# Substitutions in an antibody Fv against a nucleotidyltransferase domain

The target was a nucleotidyltransferase domain-containing protein from Hyphomicrobiales.

Target sequence: MIVTVAERKSEEAARRSAAVAAVVAELRDHARRLGGRYILHGSAARGAMRYDSDVDLVLDFPSAAEGEAWRFAEKACHRHRLPCDILPLAMTEGRFRARLEAEGVVLS

Starting Fv, with heavy (HC) and light (LC) chains each numbered sequentially: VH: EVQLVESGGSVVQPGRALRLSCAASGITFRHYPMYWVRQAPGKGLEWLGVISPKGRFSYYADSVKGRFTISRDNSKNTLYLQMNSLRIEDTAVYYCAKDFFSEDSNFFAMDVWGQGTTVTVSS VL: QSVLTQPRSVSGSPGQSVTISCTGTSSDIGGSYGVSWYQQHPGKAPKFMIYDDSKRPSGVPDRFSGSKSGNTASLIISGLQAEDEADYYCSSQINVFEVVFGGGTQLTVL

The predicted pose of the binder on its target:
């Protein structure tokens, strides 16, 4: 049976949605260990992963823990073949900050 | 094989602008933060800035903040450095570099570098 | 911008060991980030030699090793060879985005 482009996109969207759930579980556990939080936003936070959707994260950790928190999230996303985009909370401002505050899902 | 190739370096007068490009191949470019680093003649390496994988955010060394802008076009696998208000002290070889990722790495590093493009600012 | 302190030059004979130091502060080398090392031959781009203080990328000979103690990192080159003659740079992070390099060390093989 020939697999169509639409079918491959639908399968990848489903895979990414399941992978996000696994990554979220790992991130919640790690945030508790480090004493901070990850904030999920974008498609993943809305439960609307598409075949090309990334995991969008904001980090809210003590300065001494930011590096470890960042690399852990990158590694978790890589294991699940998910592109990720990461930013510290302190670097958010303006319209992006307002959207993050309205739509972000805290992982802790 | 990952390759980075810079271009756009030239001789320009102080106060002028110049745009450098860095073409990437052999990687999924959109997955990696990218860096610009320069080296003045006979001097050491100077970090200039970084841009996030999606290009949403960039961060700059104080020496170039407000004058230089890093951007990327992930559909073309290309990183850019826009340099405005050039000064004589901006004379250097300019390198682009890729963020290193490995399952065992814990911190950022620059694993692949281009061969550099030369910018000379003189009157 | 802060610069990590490296000796201007070091020298050694073929087969010997040399150590290149890289000293910073509690805000960079002594902080929460790893140190990396780069080798640069004249006219060439830097080459990635060490990451996370002491780890070697694939293809780097095991005679190159790194360590860190407090605010000082070290690159150790054992079994010195003529092709090791180059400039060496350490780097560290100040925060999750900002990188700082050392001033560089010229290694001469006599």
């Amino acid at each position: 049976m020939i697999v169509t482009v639409a079918e491959r996109k639908s399968e990848e969207a489903a895979r990414r949605s399941a992978a996000v759930a696994a990554v979220v579980a790992e991130l919640r556990d790690h945030a508790r260990r480090l004493g901070g939080r990850y904030i999920l936003h974008g498609s993943a936070a809305r439960g609307a992963m598409r075949y090309d959707s990334d995991v969008d994260l904001v980090l809210d950790f003590p300065s001494a823990a930011e590096g470890e928190a960042w690399r852990f999230a990158e590694k978790a996303c890589h294991r699940h073949r998910l592109p990720c985009d990461i930013l510290p909370l302190a670097m958010t401002e303006g319209r992006f900050r307002a959207r993050l505050e309205a739509e972000g899902v805290v992982l802790s | 094989e990952v390759q980075l190739v810079e271009s756009g370096g030239s001789v320009v007068q102080p106060g002028r602008a110049l745009r450098l490009s860095c073409a990437a191949s052999g990687i999924t470019f959109r997955h990696y933060p990218m860096y610009w680093v320069r080296q003045a003649p006979g001097k050491g390496l100077e970090w200039l800035g970084v841009i996030s994988p999606k290009g949403r955010f960039s961060y700059y060394a104080d020496s170039v903040k407000g004058r230089f802008t890093i951007s990327r076009d992930n559909s073309k696998n290309t990183l850019y450095l826009q340099m405005n208000s050039l000064r004589i002290e901006d004379t250097a070889v300019y390198y682009c570099a890729k963020d290193f990722f490995s399952e065992d790495s814990n911190f950022f590093a620059m694993d692949v570098w281009g061969q550099g493009t030369t910018v000379t600012v003189s009157s | 911008q802060s610069v990590l302190t490296q000796p201007r030059s070091v020298s050694g004979s073929p087969g010997q060991s040399v150590t290149i130091s890289c000293t910073g502060t509690s805000s960079d080398i002594g902080g929460s980030y790893g140190v990396s090392w780069y080798q640069q031959h004249p006219g060439k781009a830097p080459k990635f030699m060490i990451y996370d203080d002491s780890k070697r990328p694939s293809g780097v000979p095991d005679r190159f090793s790194g360590s860190k103690s407090g605010n000082t990192a070290s690159l150790i080159i054992s079994g010195l060879q003529a092709e090791d003659e180059a400039d060496y740079y350490c780097s560290s992070q100040i925060n999750v985005f900002e990188v700082v390099f050392g001033g560089g060390t010229q290694l001469t093989v006599l």

All structures and binding outcomes described here were computed, not measured.

## Design 1: HC H31F

Versus the starting Fv, the HC H31F variant was predicted to be the stronger binder. In CDR-H1, histidine had rested against target Pro83 alone. Phenylalanine also reached target His78, Arg81 and Leu82, while HC Tyr32 gained contact with target His78 and HC Phe57 with target Asp85. The larger, nonpolar ring probably covered this helix-to-loop patch more fully. This design became the current lead.

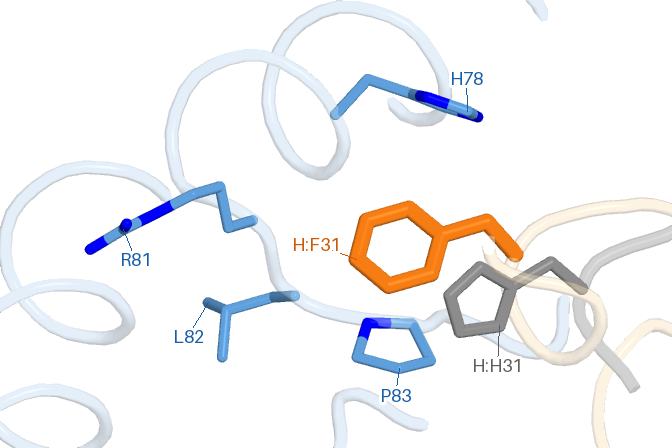
HC H31F beside target His78, Arg81, Leu82 and Pro83, with the old side chain gray, the new one orange and target residues blue. The close-ups each come from a single predicted structure, whose polar contacts are dashed; only those that persist from model to model count as bonds in the text.

## Design 2: HC F107R/F108L

Upon HC F107R/F108L, the complex was predicted to form far less readily than with the current lead. In CDR-H3, HC Phe107 had made a backbone hydrogen bond to target Arg71, and HC Phe108 had packed against target Trp70 and Arg71. The variant could not be placed reliably on the target. Lost aromatic packing or a new positive charge near target Arg71 might have been responsible. Neither substitution was kept.

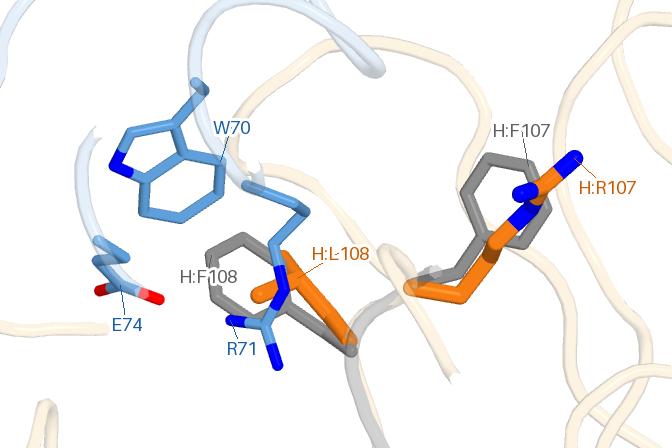
HC F107R/F108L with target Trp70, Arg71 and Glu74.

## Design 3: HC K54R/Y59V and LC Y33L

Predicted binding was diminished by HC K54R/Y59V with LC Y33L. In CDR-H2, HC Arg54 preserved the lysine's contacts and added a salt bridge to target Asp54, but HC Val59 scarcely reached target Met91, against which tyrosine had packed. In CDR-L1, leucine still lay against target Gly67. HC Ser52 and Phe57 lost contacts with target Asp85. These losses may have outweighed the added salt bridge, and the current lead stood.

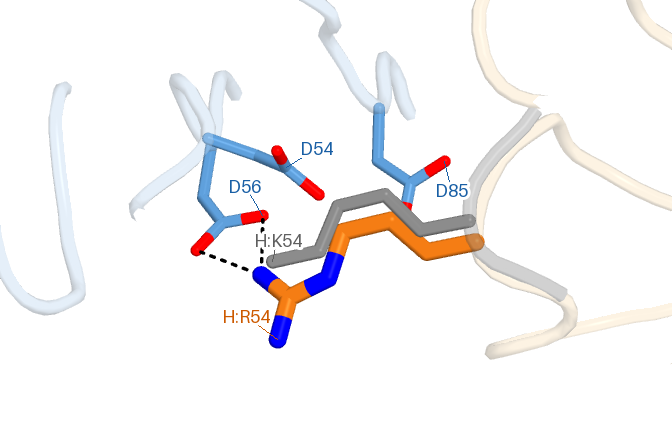
HC K54R with target Asp54, Asp56 and Asp85.

## Design 4: HC F101W

With HC F101W, predicted binding went down. The CDR-H3 phenylalanine had lain against target Lys75 and His78, on one face of a helix. Tryptophan retained only target His78, although HC Lys54 gained contact with target Cys84. The bulkier double ring probably fitted this surface less well, and it was discarded.

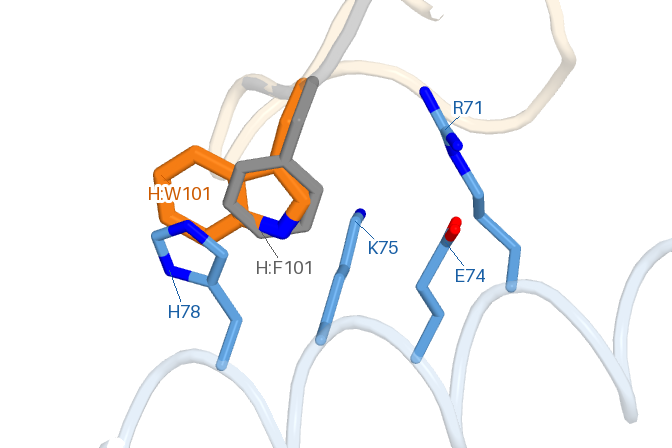
HC F101W with target Arg71, Glu74, Lys75 and His78.

## Design 5: HC P33M and LC S32E/F97L

Versus the current lead, the variant combining HC P33M and LC S32E/F97L was expected to bind more strongly. HC Pro33 in CDR-H1 had only grazed target Glu74, whereas the longer methionine packed against target Trp70. LC Glu32 in CDR-L1 made fuller contact with target Ala64 than serine had. In CDR-L3, LC Phe97 had touched only target Met91 in the current lead, while leucine also met target Trp70 and Pro88. Better nonpolar packing was a plausible explanation, though this design could not apportion the credit. All three substitutions were carried forward.

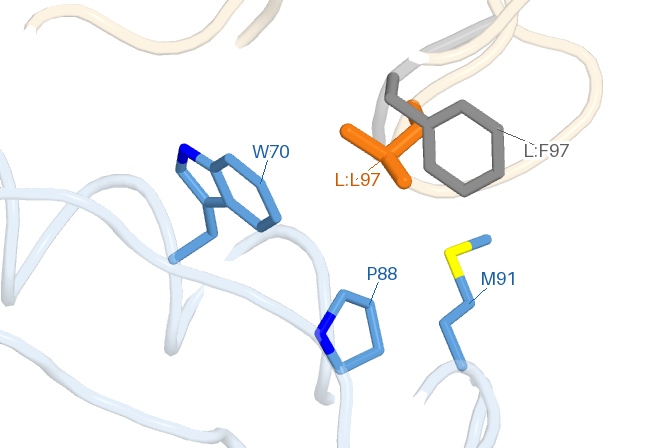
LC F97L with target Trp70, Pro88 and Met91.

## Design 6: HC R56S

Upon HC R56S, the modelled complex formed less readily. The CDR-H2 arginine had made a salt bridge to target Asp56 and a backbone hydrogen bond to target Asp85. Serine hydrogen-bonded to target Asp85 but could not replace the charge pair. Neighboring HC Phe57 also shifted from target Asp85 and Phe96 to target Trp70 and Ile86. Either disturbance could have mattered, and arginine was retained.

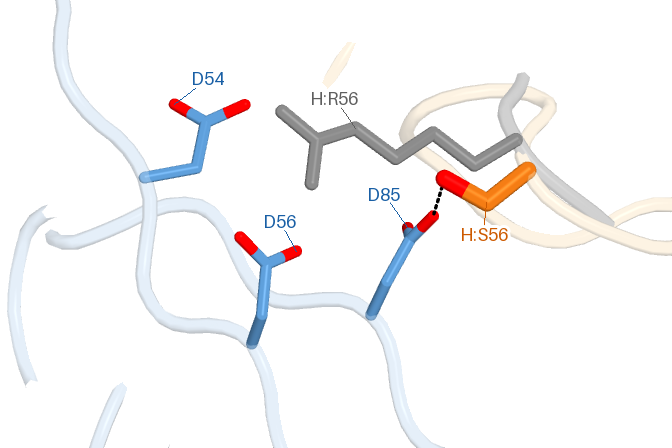
HC R56S with target Asp54, Asp56 and Asp85.

## Design 7: HC S52L/S105D

HC S52L/S105D enhanced predicted binding. In CDR-H2, leucine gave up serine's hydrogen bond to target Asp85 but still packed against it. In CDR-H3, aspartate kept the backbone hydrogen bond to target Lys75 and brought a complementary charge nearby.

Elsewhere, HC Phe100 gained a backbone hydrogen bond to target Arg71, HC Phe108 reached target Gly67, and LC Tyr33 hydrogen-bonded to target Glu66. HC Lys54 lost a salt bridge to target Asp54, and LC Leu97 left target Pro88. The benefit may have come from closer seating along the target helix. The pair was carried into the current lead.

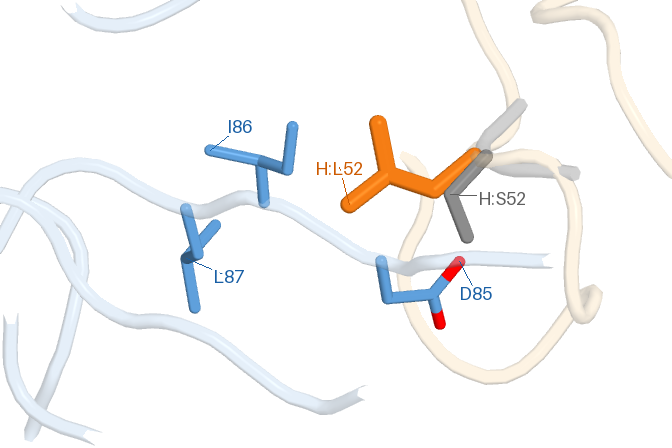
HC S52L with target Asp85, Ile86 and Leu87.

## Design 8: HC L52N/D99N and LC V96T

With HC L52N/D99N and LC V96T, predicted binding fell sharply. HC Asn52 exchanged packing on target Asp85 for a hydrogen bond. Neutralizing HC Asp99 in CDR-H3 removed a like charge near target Glu74, but also the salt bridge to target Arg71. In CDR-L3, LC Thr96 added a hydrogen bond to target Glu66 and kept contact with target Trp70, but lost valine's contact with target Pro88. Packing by HC Phe31, Tyr32 and Lys54 also receded. The new hydrogen bonds apparently could not offset these losses, and the set was dropped.

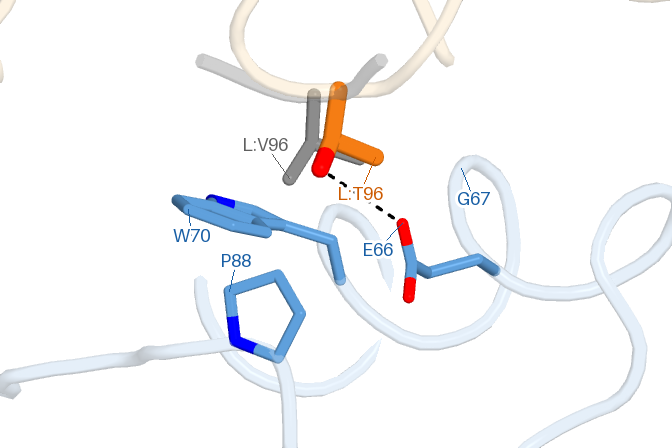
LC V96T with target Glu66, Gly67, Trp70 and Pro88.

## Design 9: HC M33P/N106D

Versus the current lead, the HC M33P/N106D variant was predicted to be a much weaker binder. HC Met33 had packed against target Trp70, while HC Asn106 in CDR-H3 had touched target Arg71 and hydrogen-bonded to target Lys75. No dependable binding geometry emerged for the variant, so contacts could not show whether the short, rigid proline or the added charge was responsible. The current lead was unchanged.

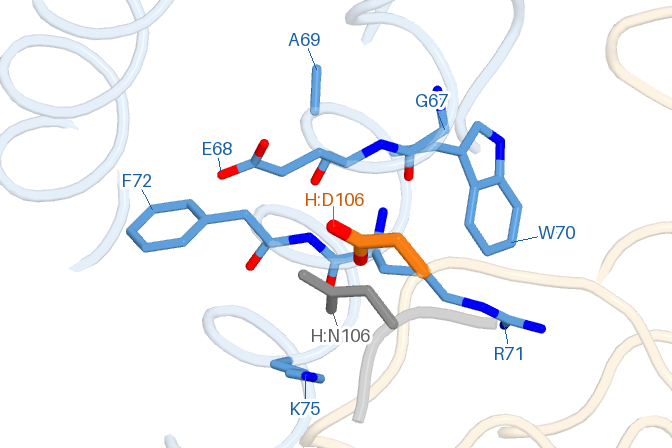
HC N106D, with the variant laid onto the earlier design's pose, beside target Gly67, Glu68, Ala69, Trp70, Arg71, Phe72 and Lys75.

## Design 10: HC N106Q and LC V96H

Upon HC N106Q with LC V96H, the complex was expected to form less readily. The longer glutamine packed against target Arg71, Glu74 and Lys75, but hydrogen-bonded to target Glu74 instead of Lys75. LC His96 kept target Trp70 and Pro88 while losing Glu66. HC Asp99 and Phe100 both lost their bonds to target Arg71, and HC Tyr59 left target Leu87. As in design 8, disruption around target Arg71 was a plausible cause. Neither substitution was adopted.

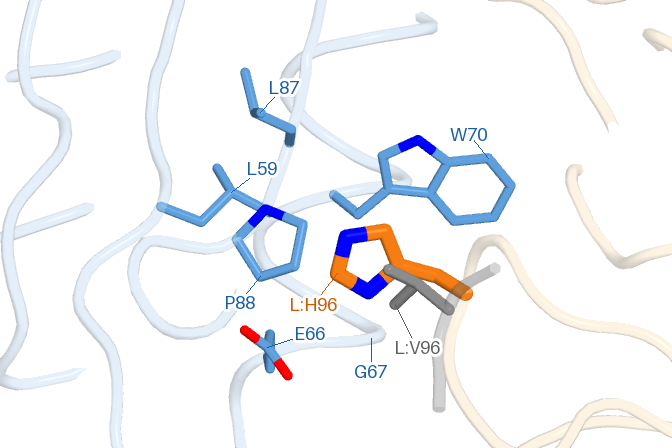
LC V96H with target Leu59, Glu66, Gly67, Trp70, Leu87 and Pro88.

## Design 11: HC F31H and LC Y33N/L97F

Predicted binding was greatly diminished by HC F31H with LC Y33N/L97F. HC His31 only brushed target Glu74 and Pro83, giving up phenylalanine's broad packing and its backbone hydrogen bond to target His78. HC Arg30 and Tyr32 also lost their hold on this patch. LC Asn33 made no stable contact where tyrosine had engaged target Glu66 and Gly67.

LC Phe97 added target Trp70 and Pro88 to its contact with target Met91, and HC Lys54 gained salt bridges to target Asp54 and Asp85, but these gains apparently could not compensate. The histidine's poor coverage agreed with design 1, although its share of the decline was unknown. The current lead was kept.

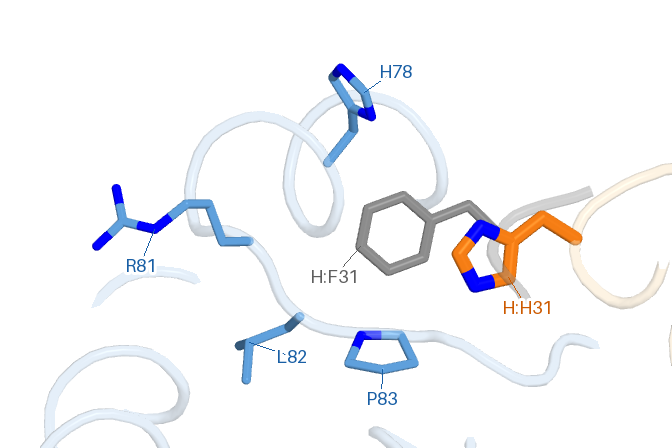
HC F31H with target His78, Arg81, Leu82 and Pro83.

## Design 12: HC R56S

With HC R56S, now made on the design 7 background, predicted binding again went down. Here arginine had made only marginal contact with target Asp85, while serine formed hydrogen bonds to it, so direct contacts did not explain the result. However, HC Phe57 left target Phe96, as in design 6, and HC Tyr59 left target Leu87 and Met91. Arginine may therefore have helped position its aromatic neighbors, and it stayed in place.

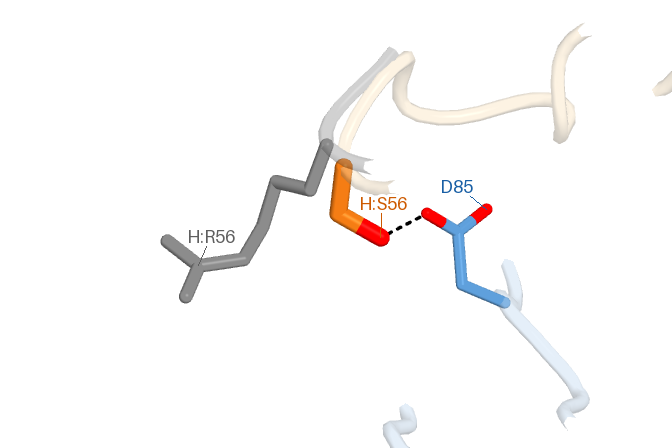
HC R56S with target Asp85.

## Design 13: HC N106D

Versus the current lead, the HC N106D variant was predicted to bind about equally well, and it was not adopted. Aspartate still touched target Arg71 and turned the hydrogen bond to target Lys75 into a salt bridge, but it sat near the like-charged target Glu68. Attraction and repulsion may have cancelled. This result pointed to HC M33P, alone or in combination, as the source of the decline in design 9.

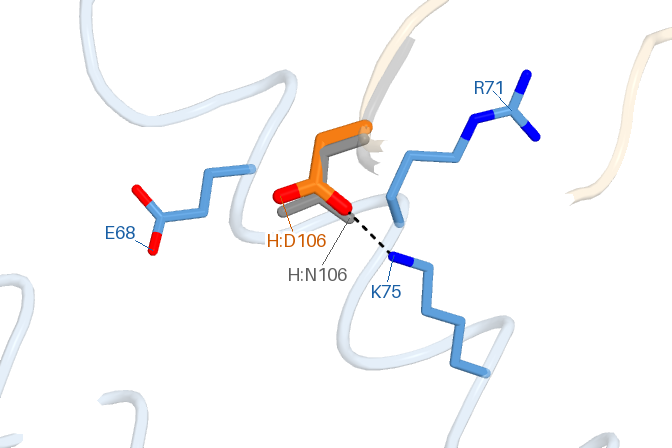
HC N106D with target Glu68, Arg71 and Lys75.

## Design 14: HC F31R

Upon HC F31R, the modelled complex formed less readily. Arginine hydrogen-bonded to target His78 but lost phenylalanine's packing across the patch, and HC Arg30, Tyr32 and Leu52 lost contacts too. New interactions of HC Glu103 with target His78 and HC Lys54 with target Asp54 did not appear to make up the difference. Together with design 1, this suggested that the site preferred a flat, nonpolar side chain to a polar or charged one. Phenylalanine was retained.

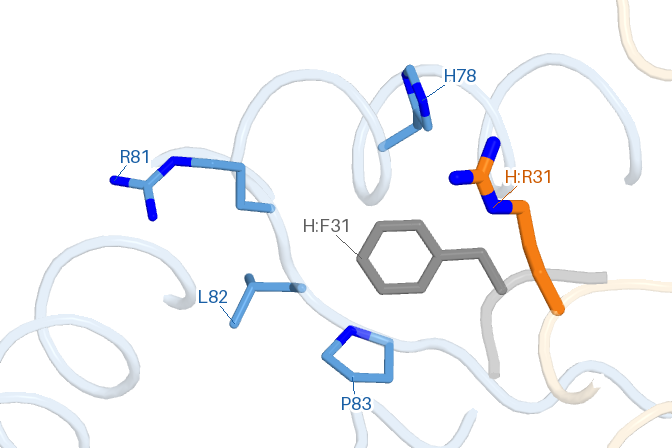
HC F31R with target His78, Arg81, Leu82 and Pro83.

## Design 15: HC F101Y/F107K

Predicted binding was essentially unaffected by HC F101Y/F107K, and the current lead remained. Tyrosine packed against target Glu74, Lys75 and His78 just as phenylalanine had. HC Lys107 preserved the backbone hydrogen bond to target Arg71, and HC Ser102 gained one to target Lys75. Because HC position 107 bound through its backbone, its side chain probably mattered little. This cast suspicion on HC F108L in design 2, although that design had used arginine at HC 107 and a different background.

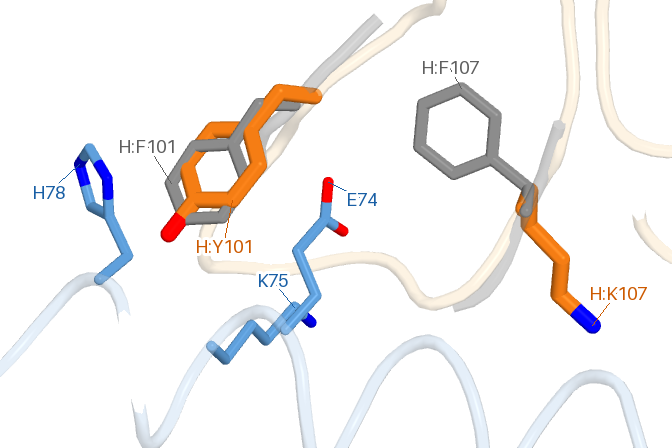
HC F101Y/F107K with target Glu74, Lys75 and His78.

## What the target favored

Design 7 was the best overall, combining HC H31F/P33M/S52L/S105D with LC S32E/F97L. It was predicted to bind far better than the starting Fv, with a confidently modelled interface.

Final sequence: VH: EVQLVESGGSVVQPGRALRLSCAASGITFRFYMMYWVRQAPGKGLEWLGVILPKGRFSYYADSVKGRFTISRDNSKNTLYLQMNSLRIEDTAVYYCAKDFFSEDDNFFAMDVWGQGTTVTVSS VL: QSVLTQPRSVSGSPGQSVTISCTGTSSDIGGEYGVSWYQQHPGKAPKFMIYDDSKRPSGVPDRFSGSKSGNTASLIISGLQAEDEADYYCSSQINVLEVVFGGGTQLTVL

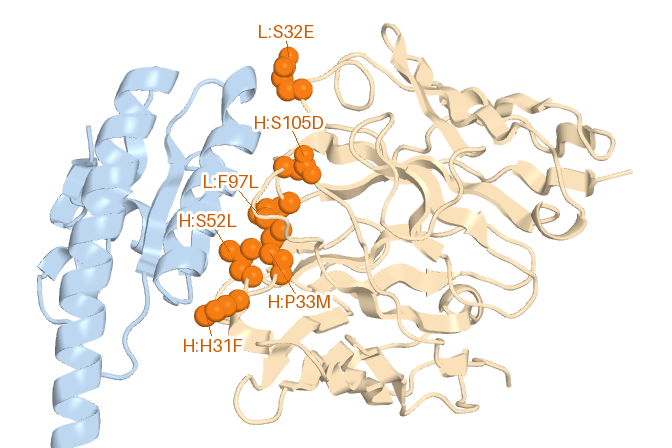
The whole final complex, with the target pale blue, the binder pale orange and side chains that differ from the start as orange spheres.

The predictions favored nonpolar coverage of two patches. One, from target His78 to Pro83, suited phenylalanine at HC 31, the only improvement shown by a single substitution. The other, around target Trp70, Pro88 and Met91, was covered by HC Met33, Tyr59 and Phe108 with LC Val96 and Leu97. Nearby, HC Phe57 lay against target Leu87 and Phe96, and LC Tyr33 against target Glu66 and Gly67.

Along the target helix, the favored arrangement paired an acidic HC Asp99 with target Arg71, preserved the CDR-H3 backbone hydrogen bonds to target Arg71 and Lys75, and placed a single aromatic ring at HC 101. Asparagine or aspartate served at HC 106. Beside target Asp54, Asp56 and Asp85, the best design kept basic HC Lys54 and Arg56. HC Leu52, HC Asp105 and LC Glu32 were favored only as parts of combinations.

The predictions argued against histidine or arginine at HC 31, serine at HC 56, tryptophan at HC 101 and, less directly, proline at HC 33 and leucine at HC 108. An added hydrogen bond or salt bridge generally did not improve predicted binding when packing was lost along with it.